# Fitting a minibinder to pyridoxamine 5-phosphate oxidase

A phenylalanine on a surface loop is the landmark of this site on pyridoxamine 5-phosphate oxidase. Our starting point was a 64-residue minibinder modelled against it.

Target sequence: MTKKDPIRPTDDEARALARRLLTEARHGALATLRDGQPHVTRVALAIDGADLLTLVSDLAPHTAAIRNHPQVSILLGEPGRGDPLAHPRMTVMATAEFADKQSLKDTYLKGHPKAALYVDFADFHIVRLKVTAAELNGGFGKAYRLTKEELNI

Starting binder: QDQILSEEEVIELFREVVENNYGDSKPSSTSFKNFLKNVDKSLKSYGYSDEFIEELKEYLRSLV

Structure prediction before any mutation:
Amino acid sequence: MTKKDPIRPTDDEARALARRLLTEARHGALATLRDGQPHVTRVALAIDGADLLTLVSDLAPHTAAIRNHPQVSILLGEPGRGDPLAHPRMTVMATAEFADKQSLKDTYLKGHPKAALYVDFADFHIVRLKVTAAELNGGFGKAYRLTKEELNI
Amino acid sequence: QDQILSEEEVIELFREVVENNYGDSKPSSTSFKNFLKNVDKSLKSYGYSDEFIEELKEYLRSLV
């Protein structure tokens, strides 16, 4: 091989870090495709098994974008102190699915209890972000690709 | 239901909801009118006064 492969084999440390980023996330940067243009916005997140939930309103441009093109990605990980690029972060690839709000409401409110004031609005929807894969940057050149199975187990 | 947040916390919560859902975009007048109707209904059910709710709705209108 004339060029080093920067992607490391997934190990226990990578799986633990990826799972922590998923389970501790309360917000993330959601990337959607809006009329062919990449669009990124911060959204609230709640974990449900291996998937993420978000609450979107009809007021938001990303809600329409998700309806038109449900393949999305989410950046997880806090920038932290000092150099933001030294801190772990993970890009999650997902397919968005509008879900039955009543069945998922309690799970979402566990992470976001103040949303009780607006979760039941008819123009607010719970979207399941069905995770398909992740790209973990552990910092300092530690790059991994994880399957959905590796994230959940 | 009882108030779960102070009036100051409600103002900040709904300011964030409005700001996070607009960016630089304008909502349709119908969409925003429906949103304010839902805010009114929710806050009445949680026991906030009509005076506070009307002040909040006026403030939220000023953000758009």

All the structures here were computed, and every verdict on binding came from scoring those models, with nothing measured.

That phenylalanine, the target's Phe121, lay beside Phe124 and a short helix carrying Lys114, Leu117 and Tyr118. Another patch held Ser57, Leu59 and Ala60. In each round, a script made replacements in the incumbent, the best binder so far. The replaced residues are always the binder's, and their contact partners are the target's.

## Round 1

We began with p.Leu5His + p.Asn21Met. Leu5, on the binder's opening loop, touched Lys114 and Leu117. Asn21, in helix 1, hydrogen-bonded to Ser57 and lay against Leu59 and Ala60.

The pair was expected to hurt binding. His5 kept only Lys114, while Met21 touched Ser57 and Leu59 without the hydrogen bond. The binder's Ser31 gained Leu59, but that apparently could not offset the losses.

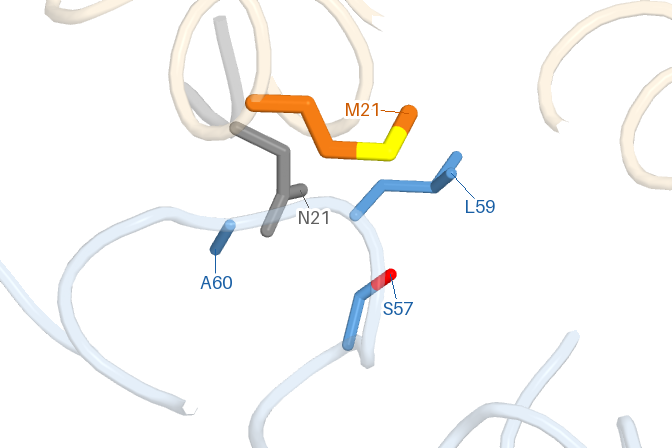
Here is p.Asn21Met beside Ser57, Leu59 and Ala60, with the old side chain gray, the new one orange and target residues blue. Each close-up shows one of several predicted models, with close polar atoms joined by dashes; the text counts only contacts that most of the models share.

## Round 2

Next came p.Tyr22Lys + p.Ser31Ala. Tyr22, in a loop, grazed Leu59, and Ser31, in helix 2, brushed Leu59 and Asp123.

Together they were expected to help, and this became the incumbent. Both positions stayed peripheral, Lys22 near Leu59 and Pro61, and Ala31 near Asp58, Leu59 and Asp123. Elsewhere, the binder's Phe32 reached Leu59 and Asn21 lost its bond to Ser57. Alanine favors helices and may have settled helix 2, though the contacts offer no clear explanation.

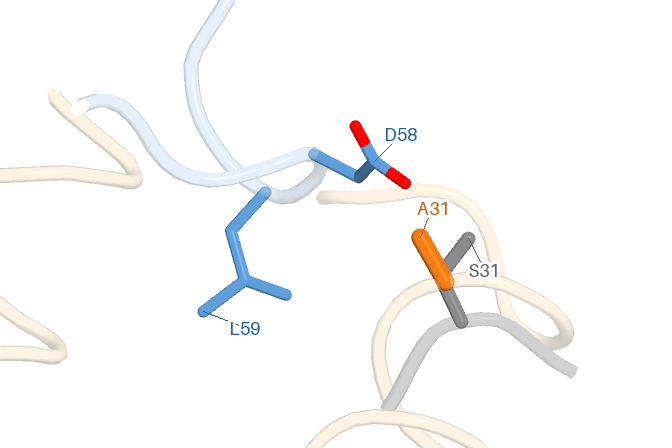
The replacement p.Ser31Ala is shown with the target's Asp58 and Leu59.

## Round 3

In p.Ile4Val + p.Phe14Arg, the outgoing Ile4 had touched Leu117, while Phe14 in helix 1 had sat among Leu117, Tyr118 and Phe121.

This was expected to hurt badly, and the binder could no longer be placed reliably. Putting a charge among those greasy side chains seems the likeliest cause, although the shorter Val4 may have contributed.

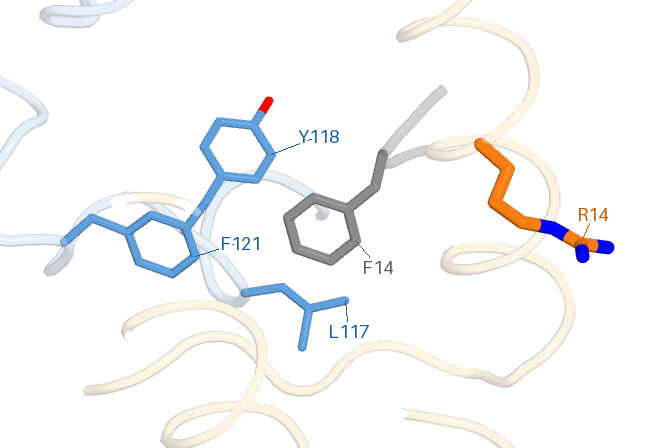
With the variant laid onto the earlier pose, p.Phe14Arg appears beside Leu117, Tyr118 and Phe121.

## Round 4

What about p.Glu12Asp + p.Ala31Thr? Glu12 had no lasting contact with the target, and Ala31 only skimmed Asp58, Leu59 and Asp123.

Predicted binding was essentially unchanged, so the incumbent stayed. Asp12 remained uninvolved, Thr31 settled against Asp58 and Leu59, and the binder's Asn21 regained Leu59. Extra contact at this edge evidently did not guarantee a gain.

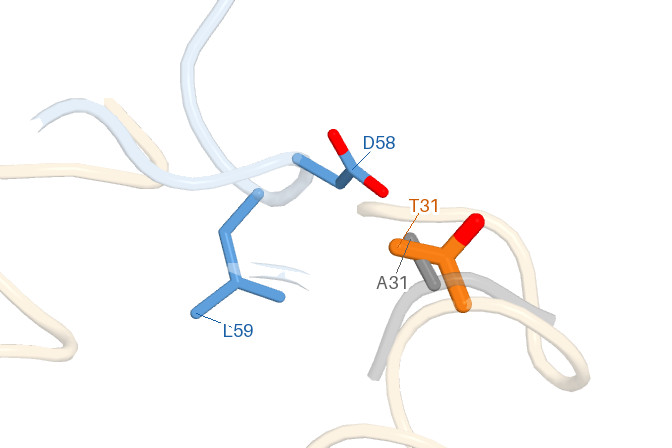
This view shows p.Ala31Thr next to Asp58 and Leu59.

## Round 5

With p.Phe14Trp + p.Ala31Tyr, both side chains grew. Phe14 had rested on Leu117, Tyr118 and Phe121, and Ala31 at the fringe of Asp58, Leu59 and Asp123.

The growth was expected to hurt severely. Both newcomers met the same neighbors, and Tyr31 even hydrogen-bonded to Asp123. However, the binder's Phe32 and Phe35 left Leu59, and Tyr46 lost a hydrogen bond to the Ala116 backbone. The added bulk may have shifted helix 2.

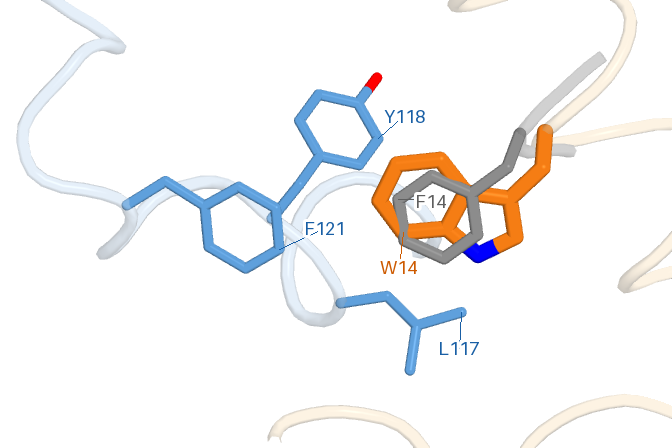
The target's Leu117, Tyr118 and Phe121 surround p.Phe14Trp.

## Round 6

Then came p.Asn21Leu + p.Asn38Tyr + p.Val39Ile. Asn21 touched Ser57 and Ala60. In helix 2, Asn38 and Val39 both leaned on Phe121, with Asn38 also hydrogen-bonding to Asp123.

The trio was expected to hurt. Leu21 added Leu59 and Ile39 kept Phe121, while Tyr38 spread over Phe121, Ala122 and Asp123 without a hydrogen bond. The binder's Val17 lost Phe124, and Tyr46 its bond to Ala116. Larger residues perhaps spoiled the fit around the target's loop.

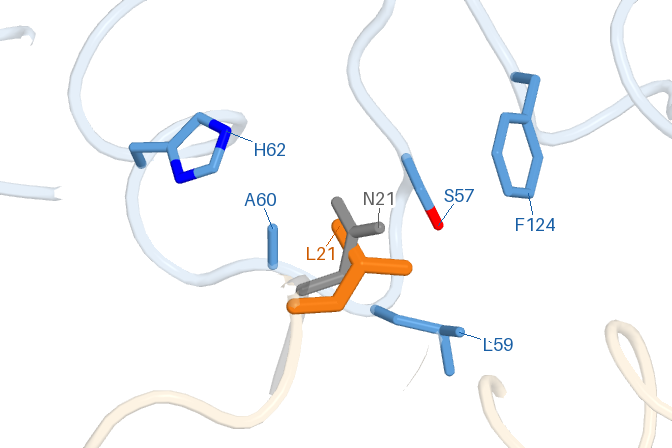
Here p.Asn21Leu is drawn with Ser57, Leu59, Ala60, His62 and Phe124.

## Round 7

The replacements p.Asn38Ile + p.Tyr46Phe both fell in helix 2. Asn38 touched Phe121 and hydrogen-bonded to Asp123, while Tyr46 touched Leu117 and bonded to the Ala116 backbone.

Binding was expected to be hurt considerably. Ile38 lay against Phe121 and Asp123, and Phe46 against Leu117, but neither side chain could hydrogen-bond. Either loss might have mattered, and this round alone could not separate them.

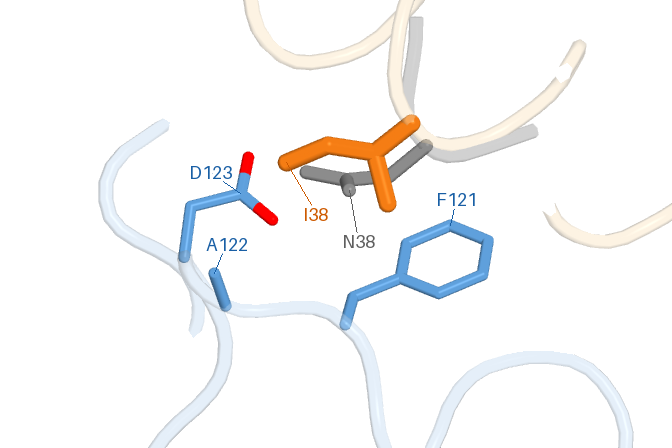
The close-up places p.Asn38Ile against Phe121, Ala122 and Asp123.

## Round 8

Now take p.Phe14Gln + p.Asn21Ile + p.Phe35Leu. Phe14 met Leu117, Tyr118 and Phe121, and Asn21 met Ser57 and Ala60. Phe35, in helix 2, spanned Leu59, Phe121 and Phe124.

The combination was expected to hurt greatly, and no trustworthy arrangement of the complex emerged. Removing both aromatic rings probably stripped away the hydrophobic center of the interface, though Ile21 cannot be excused.

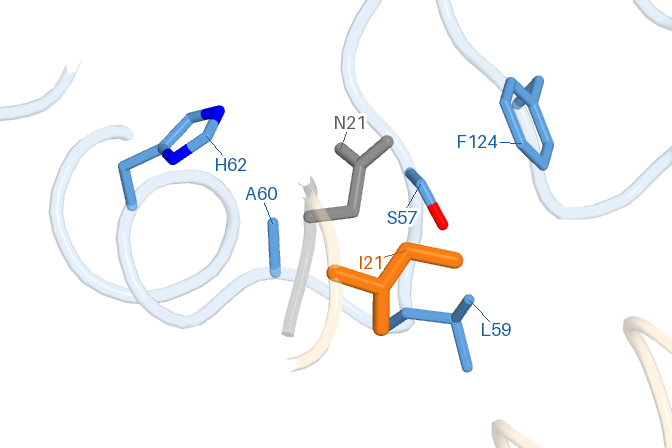
Overlaid on the earlier pose, p.Asn21Ile is shown with Ser57, Leu59, Ala60, His62 and Phe124.

## Round 9

Consider p.Leu5Ala + p.Leu13Ser + p.Ser42Pro. Both leucines touched Lys114 and Leu117, and Leu13 also reached Tyr118. Ser42, in helix 2, lay against Phe121 and hydrogen-bonded to the Leu117 backbone.

These were expected to hurt a great deal. Ala5 and Ser13 scarcely reached Leu117, and Pro42 kept Phe121 but lost the bond. The binder's Ala31 gained Leu59, probably little compensation for uncovering the target's helix and putting a proline inside helix 2.

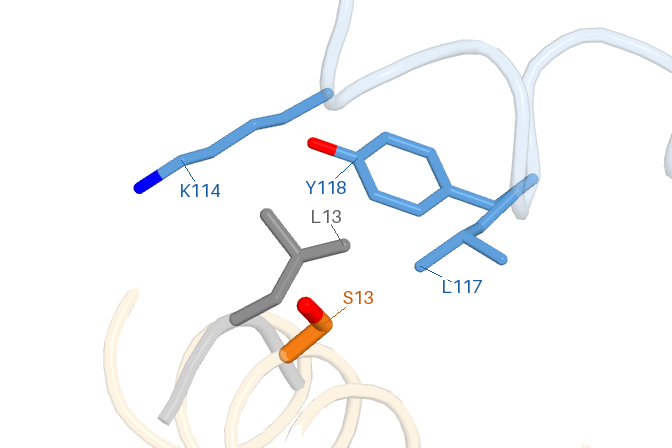
Lys114, Leu117 and Tyr118 of the target are drawn around p.Leu13Ser.

## Round 10

Aromatic residues were the subject of p.Phe14Tyr + p.Phe32Trp + p.Tyr46Arg. Phe14 contacted Leu117, Tyr118 and Phe121, and Phe32 contacted Leu59. Tyr46 touched Leu117 and bonded to the Ala116 backbone.

The set was expected to hurt substantially. Yet all those contacts survived, Tyr14 added a hydrogen bond to the Leu117 backbone, and the binder's Ala31 gained Asp58. Its Ile4 did lose Leu117, and Leu5 lost Lys114, suggesting a displaced opening loop. The contacts hardly explain so large a drop.

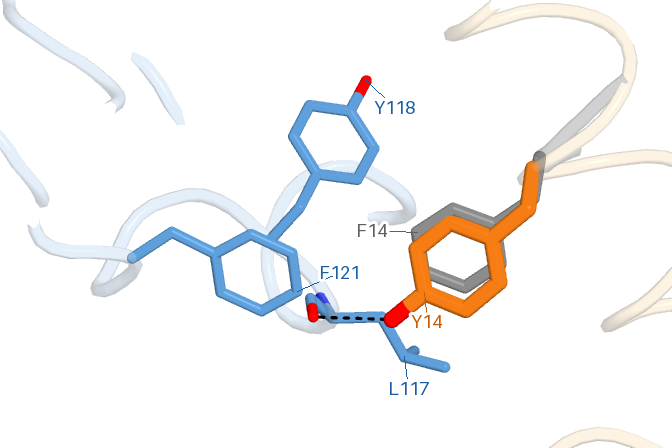
Shown here is p.Phe14Tyr with Leu117, Tyr118 and Phe121.

## Round 11

We then had p.Asn21Phe + p.Asn38Asp + p.Tyr46Phe. Asn21 touched Ser57 and Ala60, and Asn38 touched Phe121 while bonding to Asp123. Tyr46 leaned on Leu117 and bonded to the Ala116 backbone.

This was expected to help, and all three replacements entered the new incumbent. Phe21 lay across Ser57 and Leu59. Asp38 kept Phe121 and hydrogen-bonded to the Ala122 backbone, despite the like charge of nearby Asp123. Phe46 rested on Ala116 and Leu117. The binder's Leu43 gained Leu117, while Phe32 left Leu59.

Better hydrophobic coverage is a plausible reason, though no single replacement can claim it. Since Phe46 was tolerated here, Ile38 became the stronger suspect for round 7.

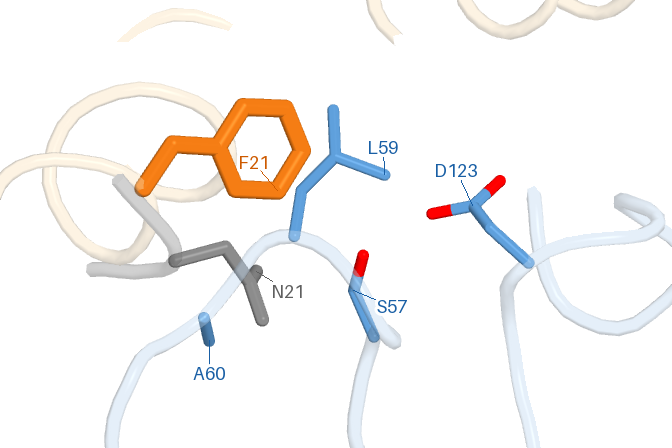
With the old binder laid onto the new pose, p.Asn21Phe appears beside Ser57, Leu59, Ala60 and Asp123.

## Round 12

Next was p.Leu5Glu + p.Phe21Val + p.Ser42Gln. Leu5 touched Lys114, Phe21 covered Ser57 and Leu59, and Ser42 touched Phe121 while bonding to the Leu117 backbone.

The changes were expected to hurt heavily. Glu5 met Lys114 without a salt bridge, Val21 touched Leu59 and Ala60, and Gln42 kept only Phe121. The binder's Val17 lost Phe124, and Leu43 lost Leu117. Glutamine may have been too long for the bond serine made, and valine too small to stand in for a ring.

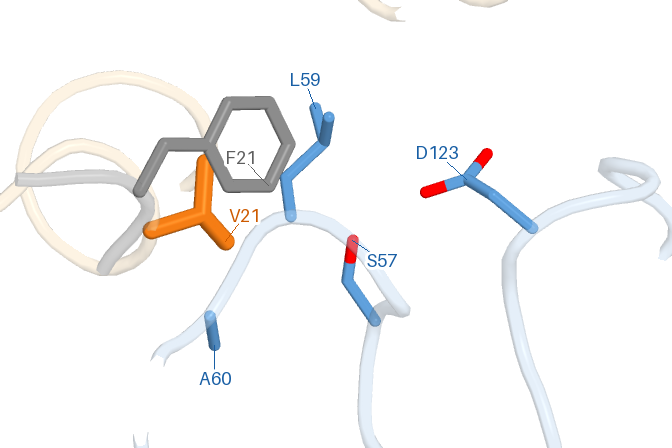
This close-up shows p.Phe21Val near Ser57, Leu59, Ala60 and Asp123.

## Round 13

In p.Val17Leu + p.Asp40Glu, Val17 of helix 1 had touched Tyr118 and Phe124, while Asp40 had no consistent partner.

The pair was expected neither to help nor to hurt, and was not kept. Leu17 met the same rings and Glu40 stayed out of the interface. Position 17 seemed to have room for either aliphatic residue.

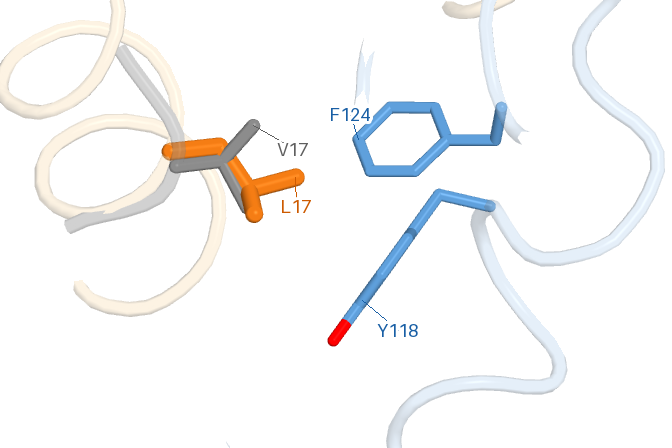
The target's Tyr118 and Phe124 are drawn beside p.Val17Leu.

## Round 14

Then we saw p.Val17Leu + p.Asp38Asn. Val17 lay against Tyr118 and Phe124. Asp38 touched Phe121 and bonded to the Ala122 backbone, close to Asp123.

The prediction hardly moved, and the incumbent remained. Leu17 kept its partners, while Asn38 kept Phe121 and bonded to both Ala122 and Asp123. The binder's Leu43 lost Leu117. Removing the like charge brought no evident gain, suggesting that either small polar residue suited position 38.

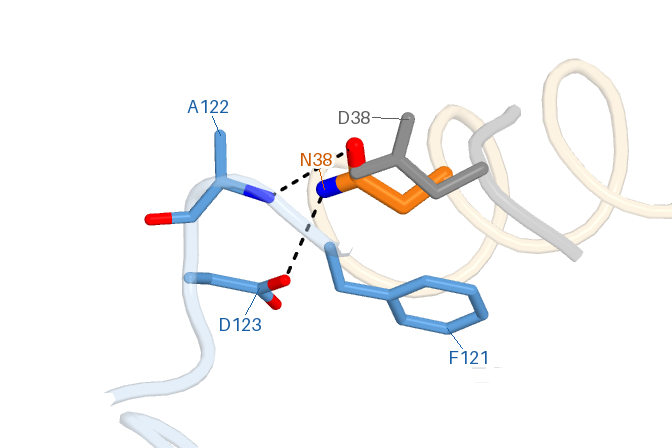
Here p.Asp38Asn faces Phe121, Ala122 and Asp123.

## Round 15

This round brought p.Gly23Pro + p.Asp38Asn. Gly23, in the loop after helix 1, brushed Arg34 and Pro61. Asp38 again sat by Phe121 and Asp123, bonded to Ala122.

These were expected to hurt. Pro23 contacted Leu59, which the binder's Pro27 lost, and Asn38 kept Phe121 but bonded only to Asp123. Because Asn38 had been tolerated in round 14, the likelier cause was proline restricting the loop.

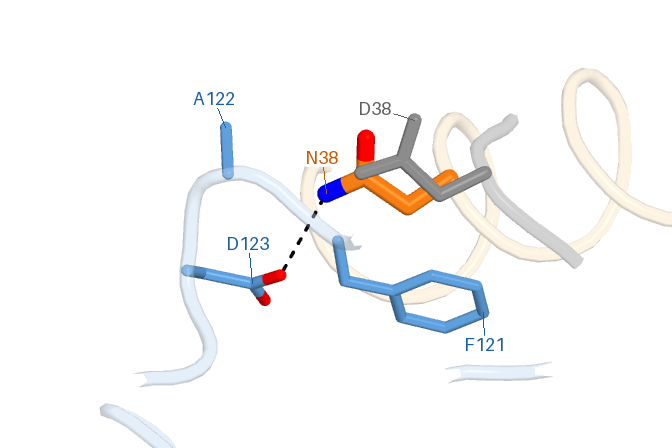
This variant's p.Asp38Asn is shown with Phe121, Ala122 and Asp123.

## Round 16

Turn to p.Ile4Tyr + p.Asp38Tyr + p.Ser42Val. Ile4 touched Leu117. Asp38 and Ser42 both touched Phe121, bonding to the backbones of Ala122 and Leu117, respectively.

The variant was expected to hurt binding sharply. Tyr4 kept Leu117 and reached Pro113, hydrogen-bonding to its backbone. Tyr38 and Val42 stayed against their partners but lost their bonds, and the binder's Phe46 left Ala116. A new bond at the edge apparently could not replace those flanking Phe121.

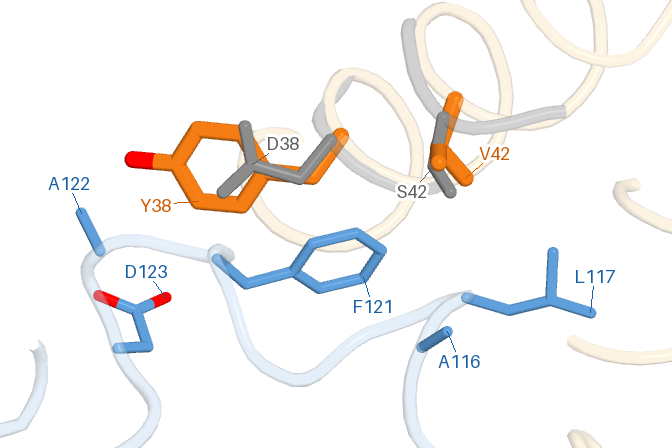
Both p.Asp38Tyr and p.Ser42Val are shown with Ala116, Leu117, Phe121, Ala122 and Asp123.

## Round 17

Only hydrophobic residues figured in p.Leu13Val + p.Phe21Leu + p.Val39Ile. Leu13 touched Leu117 and Tyr118, Phe21 touched Ser57 and Leu59, and Val39 touched Phe121.

The exchange was expected to hurt. Val13 added Lys114, Leu21 traded Ser57 for Ala60, and Ile39 kept Phe121. The binder's Val10 gained Leu117, but Leu43 lost it and Val17 lost Phe124. That last loss also accompanied Leu21 and Ile39 in round 6, hinting that shape mattered as well as hydrophobicity.

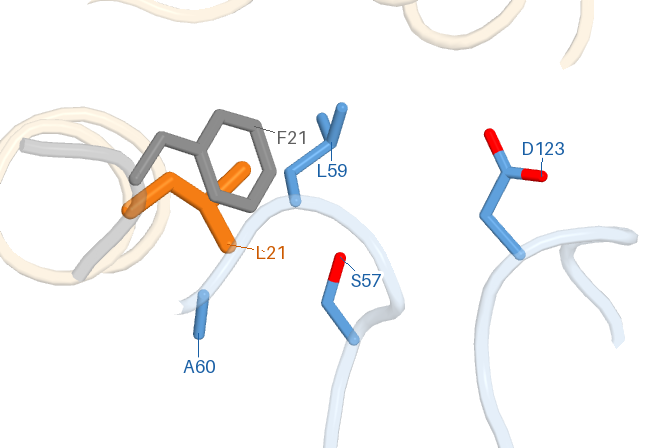
Ser57, Leu59, Ala60 and Asp123 of the target appear around p.Phe21Leu.

## Round 18

Here the replacements were p.Ile4Val + p.Asp38Thr + p.Phe46Ile. Ile4 touched Leu117, Asp38 touched Phe121 and bonded to Ala122, and Phe46 covered Ala116 and Leu117.

They were expected to hurt by a wide margin. Val4 had no stable contact, Thr38 kept Phe121 without the bond, and Ile46 only grazed Leu117. The binder's Leu5 lost Lys114, although Phe32 regained Leu59. Thinner coverage of Leu117 probably compounded the missing hydrogen bond.

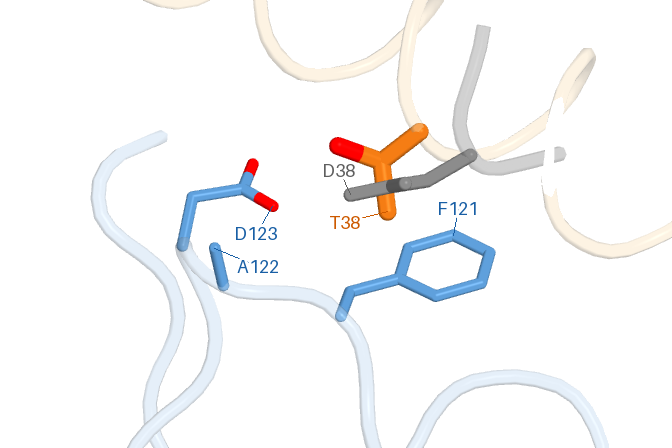
The replacement p.Asp38Thr is drawn with Phe121, Ala122 and Asp123.

## What the predictions favor

The best design came from round 11 and carried p.Asn21Phe + p.Tyr22Lys + p.Ser31Ala + p.Asn38Asp + p.Tyr46Phe. Its interface was confidently modelled, and it was predicted to bind better than the start.

Final binder: QDQILSEEEVIELFREVVENFKGDSKPSSTAFKNFLKDVDKSLKSFGYSDEFIEELKEYLRSLV

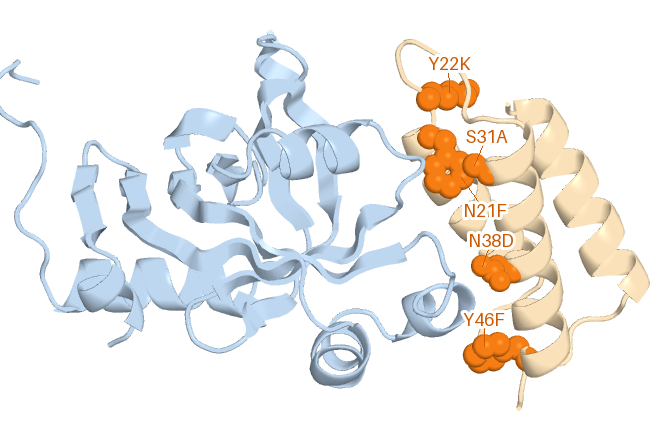
The whole final complex shows the target in pale blue, the binder in pale orange and side chains that differ from the start as orange spheres.

Replacements always came in groups, so these preferences are inferences. Above all, the predictions favor hydrophobic coverage of the target's Leu117, Tyr118 and Phe121. The binder's Phe14 spanned all three, and every variant that replaced it fared far worse. Ile4, Leu13, Leu43 and Phe46 helped cover Leu117, Phe35 and Val39 flanked Phe121, and Leu5 met Lys114. Valine or leucine at binder position 17 served Tyr118 and Phe124.

Beside Phe121, the models favor small hydrogen-bonding residues: serine at binder position 42 for the Leu117 backbone, and aspartate or asparagine at 38 for Ala122 or Asp123. At the Leu59 patch, they favor phenylalanine at 21 over aliphatic residues, and alanine or threonine at 31. The binder's neighboring loop kept Gly23, with Asp24 forming a salt bridge to the target's Arg34.

The predictions argue against polar or bulkier residues at binder position 14, shrinking the side chains around the target's Leu117, proline at 23 or 42, and trading the hydrogen bonds at 38 and 42 for extra hydrophobic contact.